The starting design was an 87-residue minibinder that laid its second and third helices, and the loop between them, against a largely helical face of a DUF4911 domain-containing protein from unclassified Bdellovibrionales. All structures and effects described here were predicted by computer, and none was measured experimentally.

Target sequence: MVSAIKKIIRVRKEDSAYVYFILESYEGITSYSTLDHRSGALYRDLELSIPPDFLSETEALLERLGDLVHELPAGAGDSAASGSG

Starting binder sequence: MAEKIERIIEEIKKASEEEFKRLLIELDNLLKEFAREKIEEKGGKDERLKKLFTLYHELKKKIKKGEMSPEEAFFILSEIADIAINN

Modelled complex:
């Protein structure tokens, strides 16, 4: 068994409590941690930790959530893009 | 699953203050199961689900503050049950 797969998603602040409850309802296939955000930000970023055996199910969940969630690219901390962008 | 949610809500309406908190934990578990069922059926953008969980969030906030009147709790719980049954 390999390590958990990490995904970063962004949600609007106004939807965050709903999205948190949904993810907690699926804690058997994925877990999440809230990431830091700027004071006053209108979004929240979450890091999902996904067991590889449940990747397809987690991706299906994210698809059902539709545009409530926006998956950020791998390396969203911008180690390649220097943070000025 | 909606019938179980309605039943636990009726028990909450009859509960002592001590039982109320315990029954809310059970309701929380039932609502998680209900959410999974409905997300898989309808997707996550259903406005009725968002309303249900917004109401549930408000209920939990008032319980945490110790500011729950029986009348207000009954009203919120009844709305949650209505949404669950009609979904």
């Amino acid at each position: 068994m390999v390590s958990a797969i990490k995904k970063i998603i962004r949600v609007r602040k106004e939807d965050s409590a709903y999205v948190y409850f949904i993810l907690e309802s699926y804690e058997g296939i994925t877990s999440y941690s809230t990431l830091d955000h700027r004071s006053g930000a209108l979004y929240r970023d979450l890091e999902l930790s996904i067991p590889p055996d449940f990747l397809s199910e987690t991706e299906a969940l994210l698809e059902r959530l539709g545009d409530l969630v926006h998956e950020l690219p791998a390396g969203a901390g911008d180690s390649a893009a220097s943070g000025s962008g | 699953m909606a019938e179980k949610i309605e039943r636990i809500i009726e028990e909450i309406k009859k509960a002592s203050e001590e039982e109320f908190k315990r029954l809310l934990i059970e309701l929380d578990n039932l609502l998680k199961e209900f959410a999974r069922e409905k997300i898989e059926e309808k997707g996550g953008k259903d406005e009725r689900l968002k309303k249900l969980f917004t109401l549930y969030h408000e209920l939990k906030k008032k319980i945490k503050k110790g500011e729950m009147s029986p009348e207000e709790a009954f009203f919120i719980l009844s709305e949650i049950a209505d949404i669950a049954i009609n979904n």

The target's F21 lay among the binder's L31, K32, A35 and F53, while the target's Y18 met L49, K50 and F53. Binder R36 hydrogen-bonded to the target's backbone at S25 and Y26, and binder I39 rested against I22, Y26 and R64. In the binder's loop, the G44 backbone made hydrogen bonds to the target's Y18 and R64. Salt bridges joined binder K45 to target D67 and binder K50 to target D15. Each trial mutated one binder residue in the baseline, the best design up to that point.

After the first mutation, E40F in helix 2, the binder likely bound more loosely. The glutamate had only grazed the target's Y26 and R64, and with phenylalanine the complex could not be modelled reliably. The ring may have been ill suited to this partly polar edge.

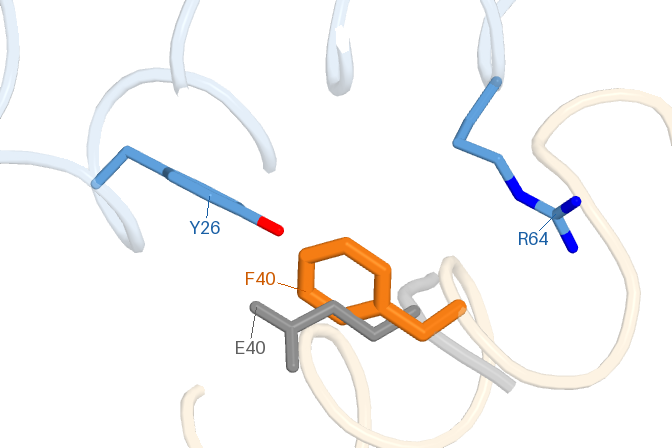
E40F beside the target's Y26 and R64, with the old side chain in gray, the new one in orange and target residues in blue. Dashes in these pictures mark polar contacts in a single prediction; the text counts only contacts that most of the models share.

Against the baseline, L49K in helix 3 was predicted to be weaker. Leucine had offered a nonpolar surface to the target's Y18, and the lysine variant had no dependable binding geometry. Putting a charge into that contact was a plausible cause.

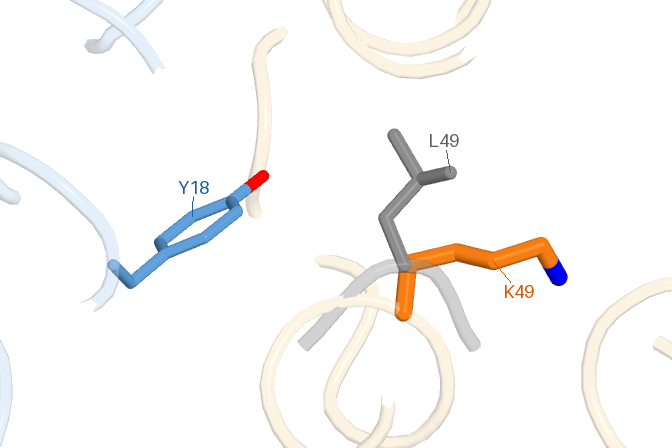
L49K with the target's Y18.

Predicted affinity for the G43S loop variant stayed about the same. Serine, like glycine, only brushed the target's R64, and the loss of binder L49's contact with Y18 had no evident cost. The baseline kept glycine.

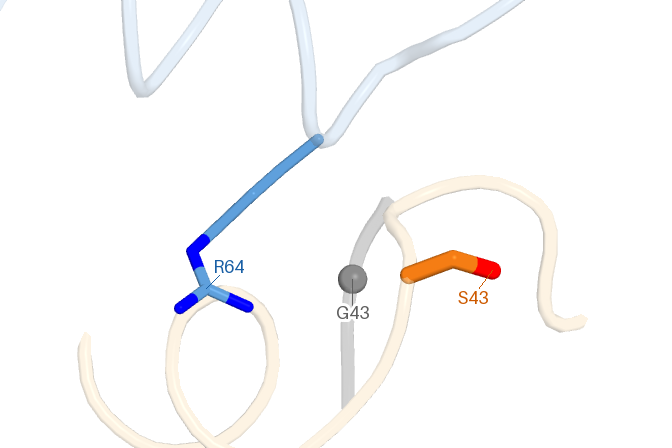
G43S with the target's R64.

The K45I variant showed poorer predicted binding. This loop lysine had paired with the target's D67 and leaned on L68. Isoleucine reached the target's Y18, L65 and L68 but could form no salt bridge, and the binder also lost both G44 hydrogen bonds and the L49 contact. The added nonpolar contact apparently could not repay those losses.

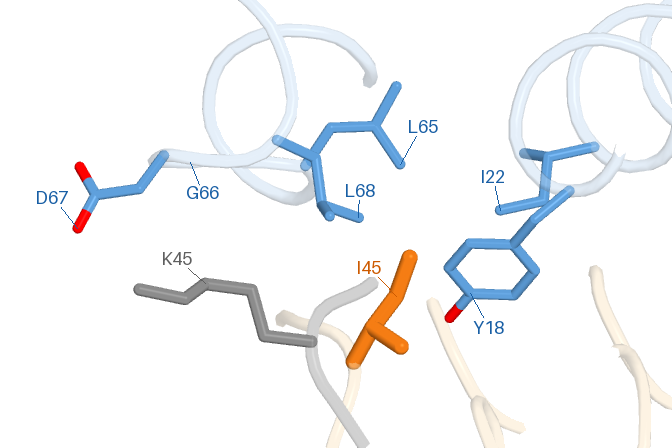
K45I among the target's Y18, L65, D67 and L68.

K60R, in helix 3, produced tighter predicted binding. Lysine had made no lasting contact with the target, whereas arginine lay against F21 and formed a salt bridge with E24. Its flat, charged guanidinium group probably suited a spot where an aromatic ring adjoined an acid. Binder F53 also gained contact with I22 and binder H57 with Y20, while L49 left Y18. K60R entered the baseline.

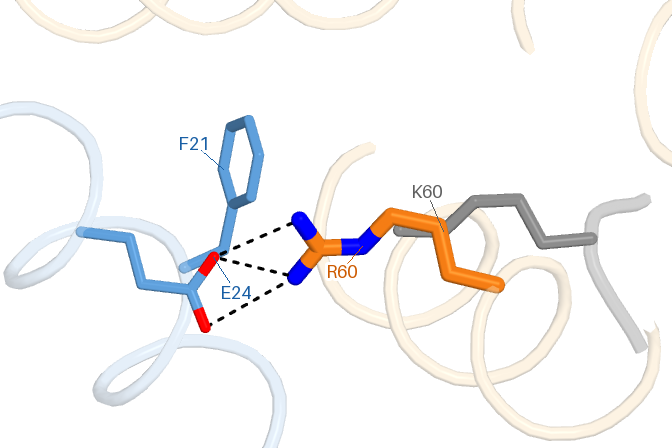
K60R with the target's F21 and E24.

The binder with E40W was predicted to underperform this new baseline by a wide margin. E40 now had a hydrogen bond to the target's Y26 and a salt bridge to R64. Tryptophan kept a bond to Y26 and lay against A60 and R64, and new hydrogen bonds to R64 appeared from the binder's backbone. However, the salt bridge went, as did binder K45's contact with L68 and F53's with I22. Fresh contacts did not guarantee a better interface.

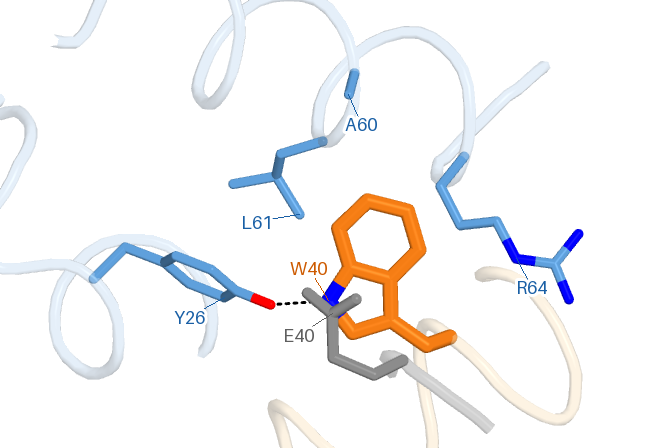
E40W with the target's Y26, A60 and R64.

After K50L, in helix 3, the binder likely bound far more loosely. Leucine still touched the target's D15 and Y18 but gave up the salt bridge to D15, which binder K45 picked up. Binder I39 reached L65, while the contacts of G44 with Y18, F53 with I22 and R60 with F21 disappeared. Which of these shifts mattered was unclear.

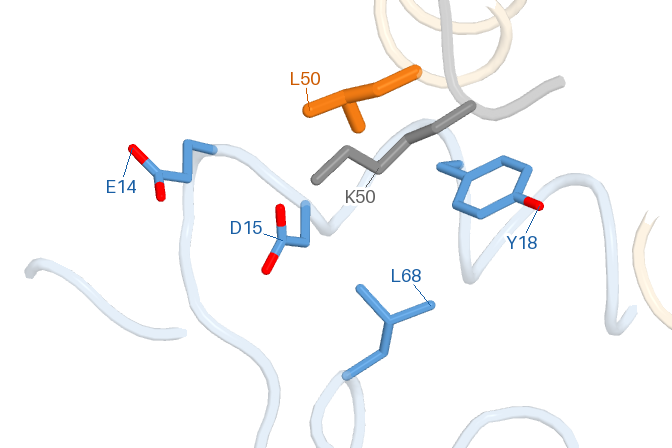
K50L with the target's D15 and Y18.

Compared with the baseline, L31Y in helix 2 was predicted to be much weaker. Leucine had sat against the target's F21, and the tyrosine variant could not be placed on the target with confidence. A broad, rigid ring may have crowded that spot.

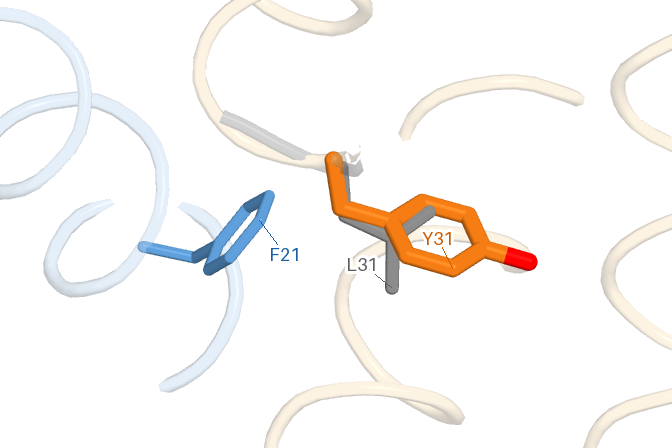
L31Y with the target's F21.

Predicted affinity for the H57N variant, in helix 3, went down. The histidine ring had rested against the target's A17 and Y20, whereas asparagine made a hydrogen bond to the A17 backbone. Binder R36 gained a backbone bond to Y26, but L31 lost F21 and F53 lost I22. This patch seemed to reward a ring's surface more than a small polar group.

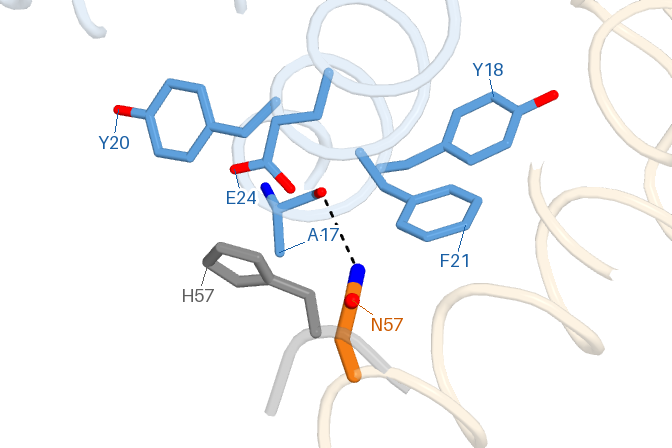
H57N with the target's A17 and Y20.

The K50I variant showed essentially unchanged predicted binding and was not adopted. Like leucine, isoleucine touched the target's D15 and Y18 without a salt bridge, and the same three contacts vanished elsewhere. Binder A35 gained I22 and I39 gained L65, while K45 came near the like-charged R12 of the target. The contacts did not explain why the two isomers fared so differently, but the salt bridge at position 50 appeared dispensable.

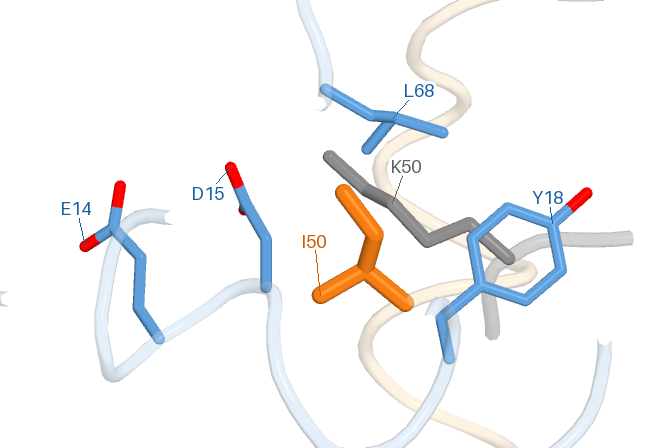
K50I with the target's D15 and Y18.

F53W, in helix 3, produced weaker predicted binding. Phenylalanine had spanned the target's Y18, F21 and I22, and tryptophan exchanged I22 for A17. Although binder L49 regained Y18, both L31 and K32 lost F21, and K50 lost its salt bridge. The larger ring probably displaced its neighbours from the centre of the site.

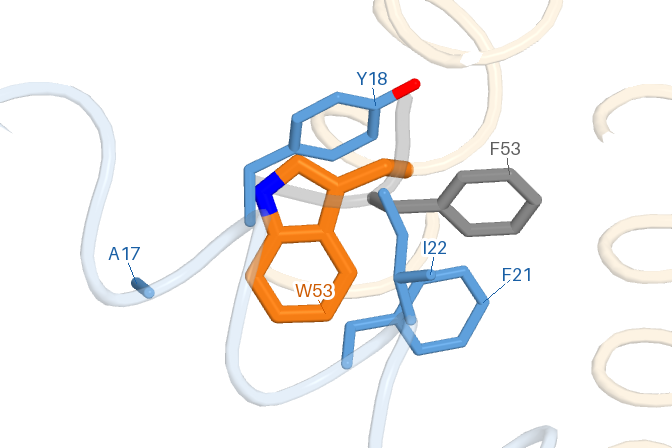
F53W among the target's A17, Y18, F21 and I22.

The binder with E40V fell far short of the baseline in predicted affinity. Valine touched the target's R64 but made neither of glutamate's polar bonds, and binder F53, H57 and R60 each lost a contact. All three replacements at position 40 had removed the negative charge and fared worse, suggesting that an acid suited the neighbourhood of Y26 and R64.

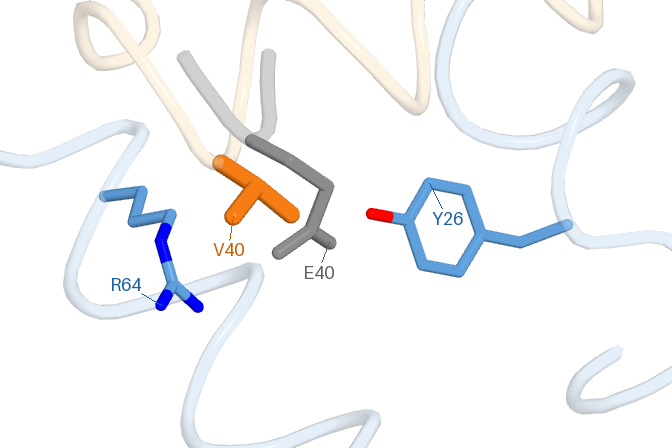
E40V with the target's Y26 and R64.

After L31F, the binder likely bound much more loosely. Leucine's contact with the target's F21 gave way to an arrangement too uncertain to interpret. Since phenylalanine lacks tyrosine's hydroxyl, the ring itself looked like the shared difficulty.

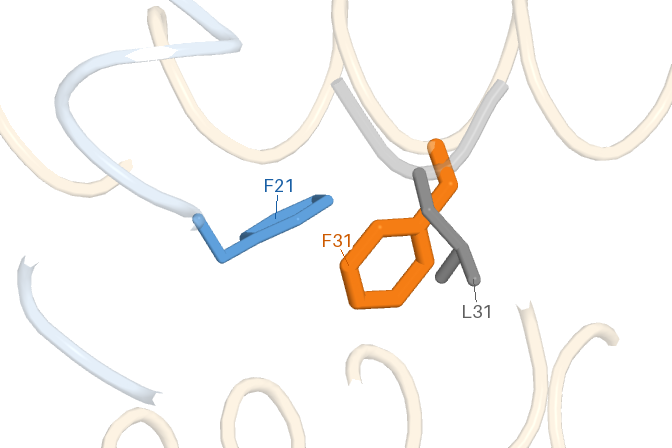
L31F with the target's F21.

Relative to the baseline, R36H in helix 2 was predicted to be far weaker. Arginine had lain along the target's S25 and Y26 and hydrogen-bonded to the S25 backbone. Histidine kept only the Y26 contact, probably because it was too short to do both jobs. Binder K45, F53 and H57 also lost contacts.

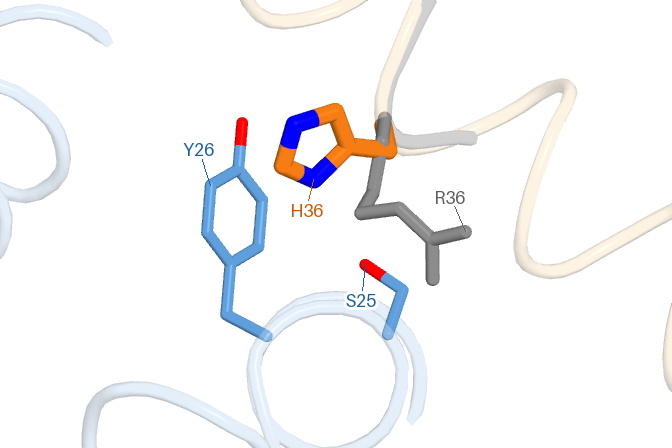
R36H with the target's S25 and Y26.

Predicted affinity for the K32I variant, also in helix 2, dropped sharply. Lysine had stretched across the target's F21, E24 and S25, and isoleucine left no trustworthy model of the complex. A long chain with a charged tip plausibly matched this passage from aromatic to polar surface better than a short, branched one.

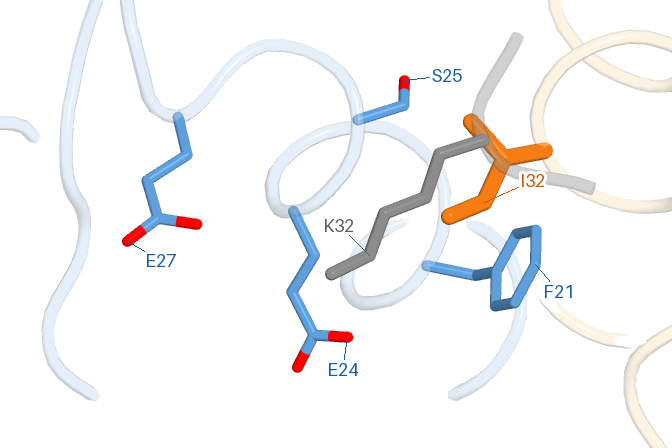
K32I with the target's F21, E24 and S25.

The L31M variant showed better predicted binding. Methionine touched the target's F21 just as leucine had, so the contacts alone did not explain the gain. Its unbranched, flexible chain may have fitted the ring more closely. L31M joined K60R in the baseline.

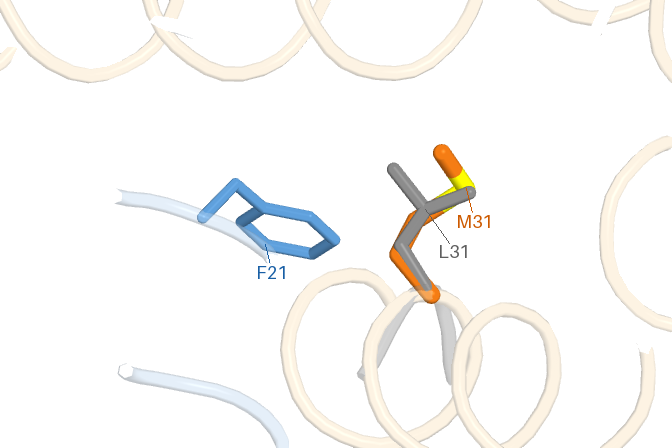
L31M with the target's F21.

M31W produced much weaker predicted binding. Methionine had lain against the target's F21, but with tryptophan no convincing placement emerged, as with the other aromatic residues at this position.

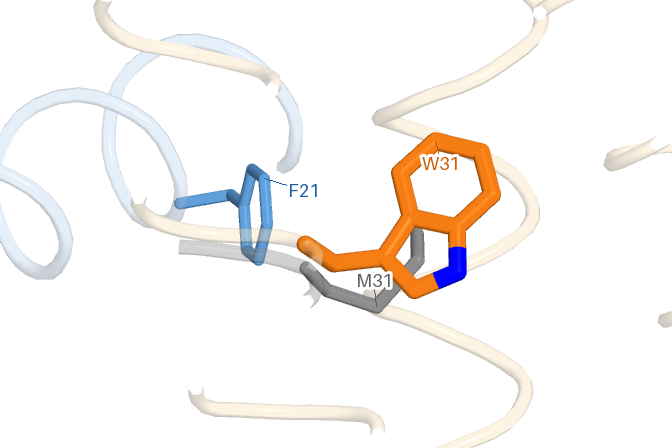
M31W with the target's F21.

The binder with H57Y was predicted to outbind the baseline. Tyrosine retained histidine's contacts with the target's A17 and Y20 and added F21. The larger ring presumably covered more of this aromatic patch, enough to outweigh the loss of binder E40's salt bridge to R64. H57Y was carried forward.

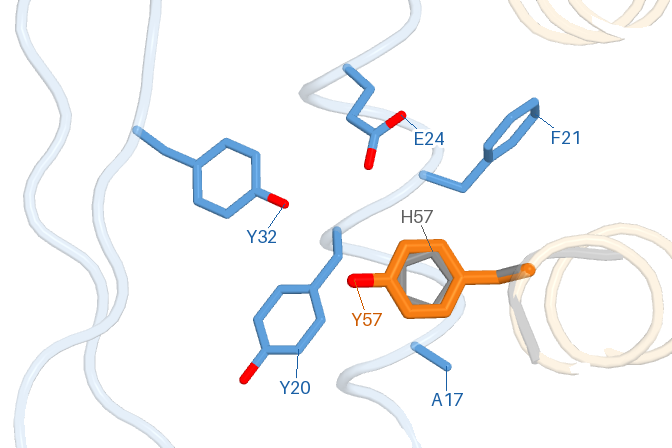
H57Y with the target's A17, Y20 and F21.

After M31W was introduced again, now alongside Y57, the binder likely bound more loosely. This time the complex could be modelled, and tryptophan only skimmed the target's F21, while binder R60 lost contact with that ring. Greater bulk had apparently yielded a poorer fit, and methionine stayed.

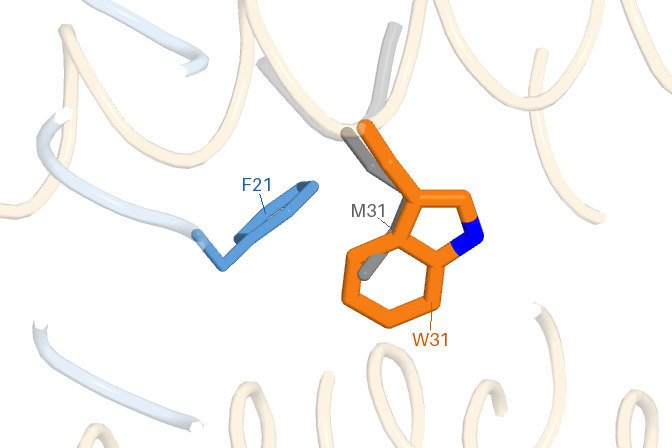
M31W in the Y57 background, with the target's F21.

The best design overall combined K60R, L31M and H57Y. Its interface was modelled with confidence, and it was predicted to bind far better than the starting design.

Final binder sequence: MAEKIERIIEEIKKASEEEFKRLLIELDNLMKEFAREKIEEKGGKDERLKKLFTLYYELRKKIKKGEMSPEEAFFILSEIADIAINN

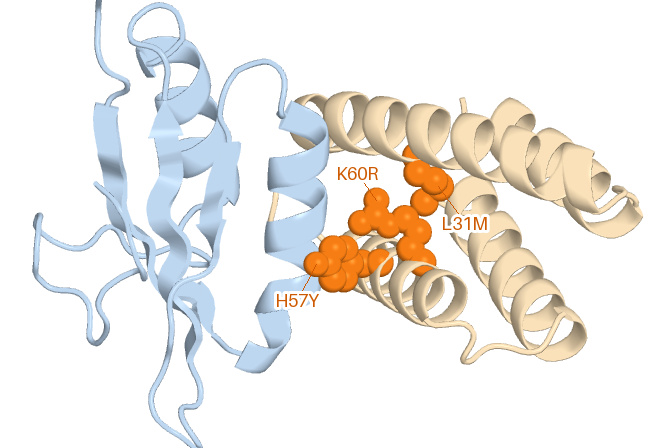
The final complex, with the target in pale blue, the binder in pale orange and the side chains that differ from the start as orange spheres.

The predictions favored a binder that closely surrounded the target's F21, as M31, K32, F53, Y56, Y57 and R60 did in the final design. All three retained mutations touched that ring. The preferred side chains were a flexible, nonpolar methionine at 31, phenylalanine at 53, tyrosine over the target's A17 and Y20 at 57, and arginine reaching the target's E24 at 60.

Around this centre, the predictions favored long, basic side chains: K32 and R36 along the target's S25, and K45 beside its D67. They also favored glutamate at 40 and leucine over lysine at 49. Binder I39 and the G44 backbone held contacts with the target's R64 in both the starting and final designs, but were never mutated. Position 43 accepted serine, and position 50 accepted isoleucine though not leucine. The changes to avoid were aromatic rings at 31, tryptophan at 53, a small polar residue at 57, and shorter or hydrophobic replacements for the charged residues at 32, 36, 40 and 45.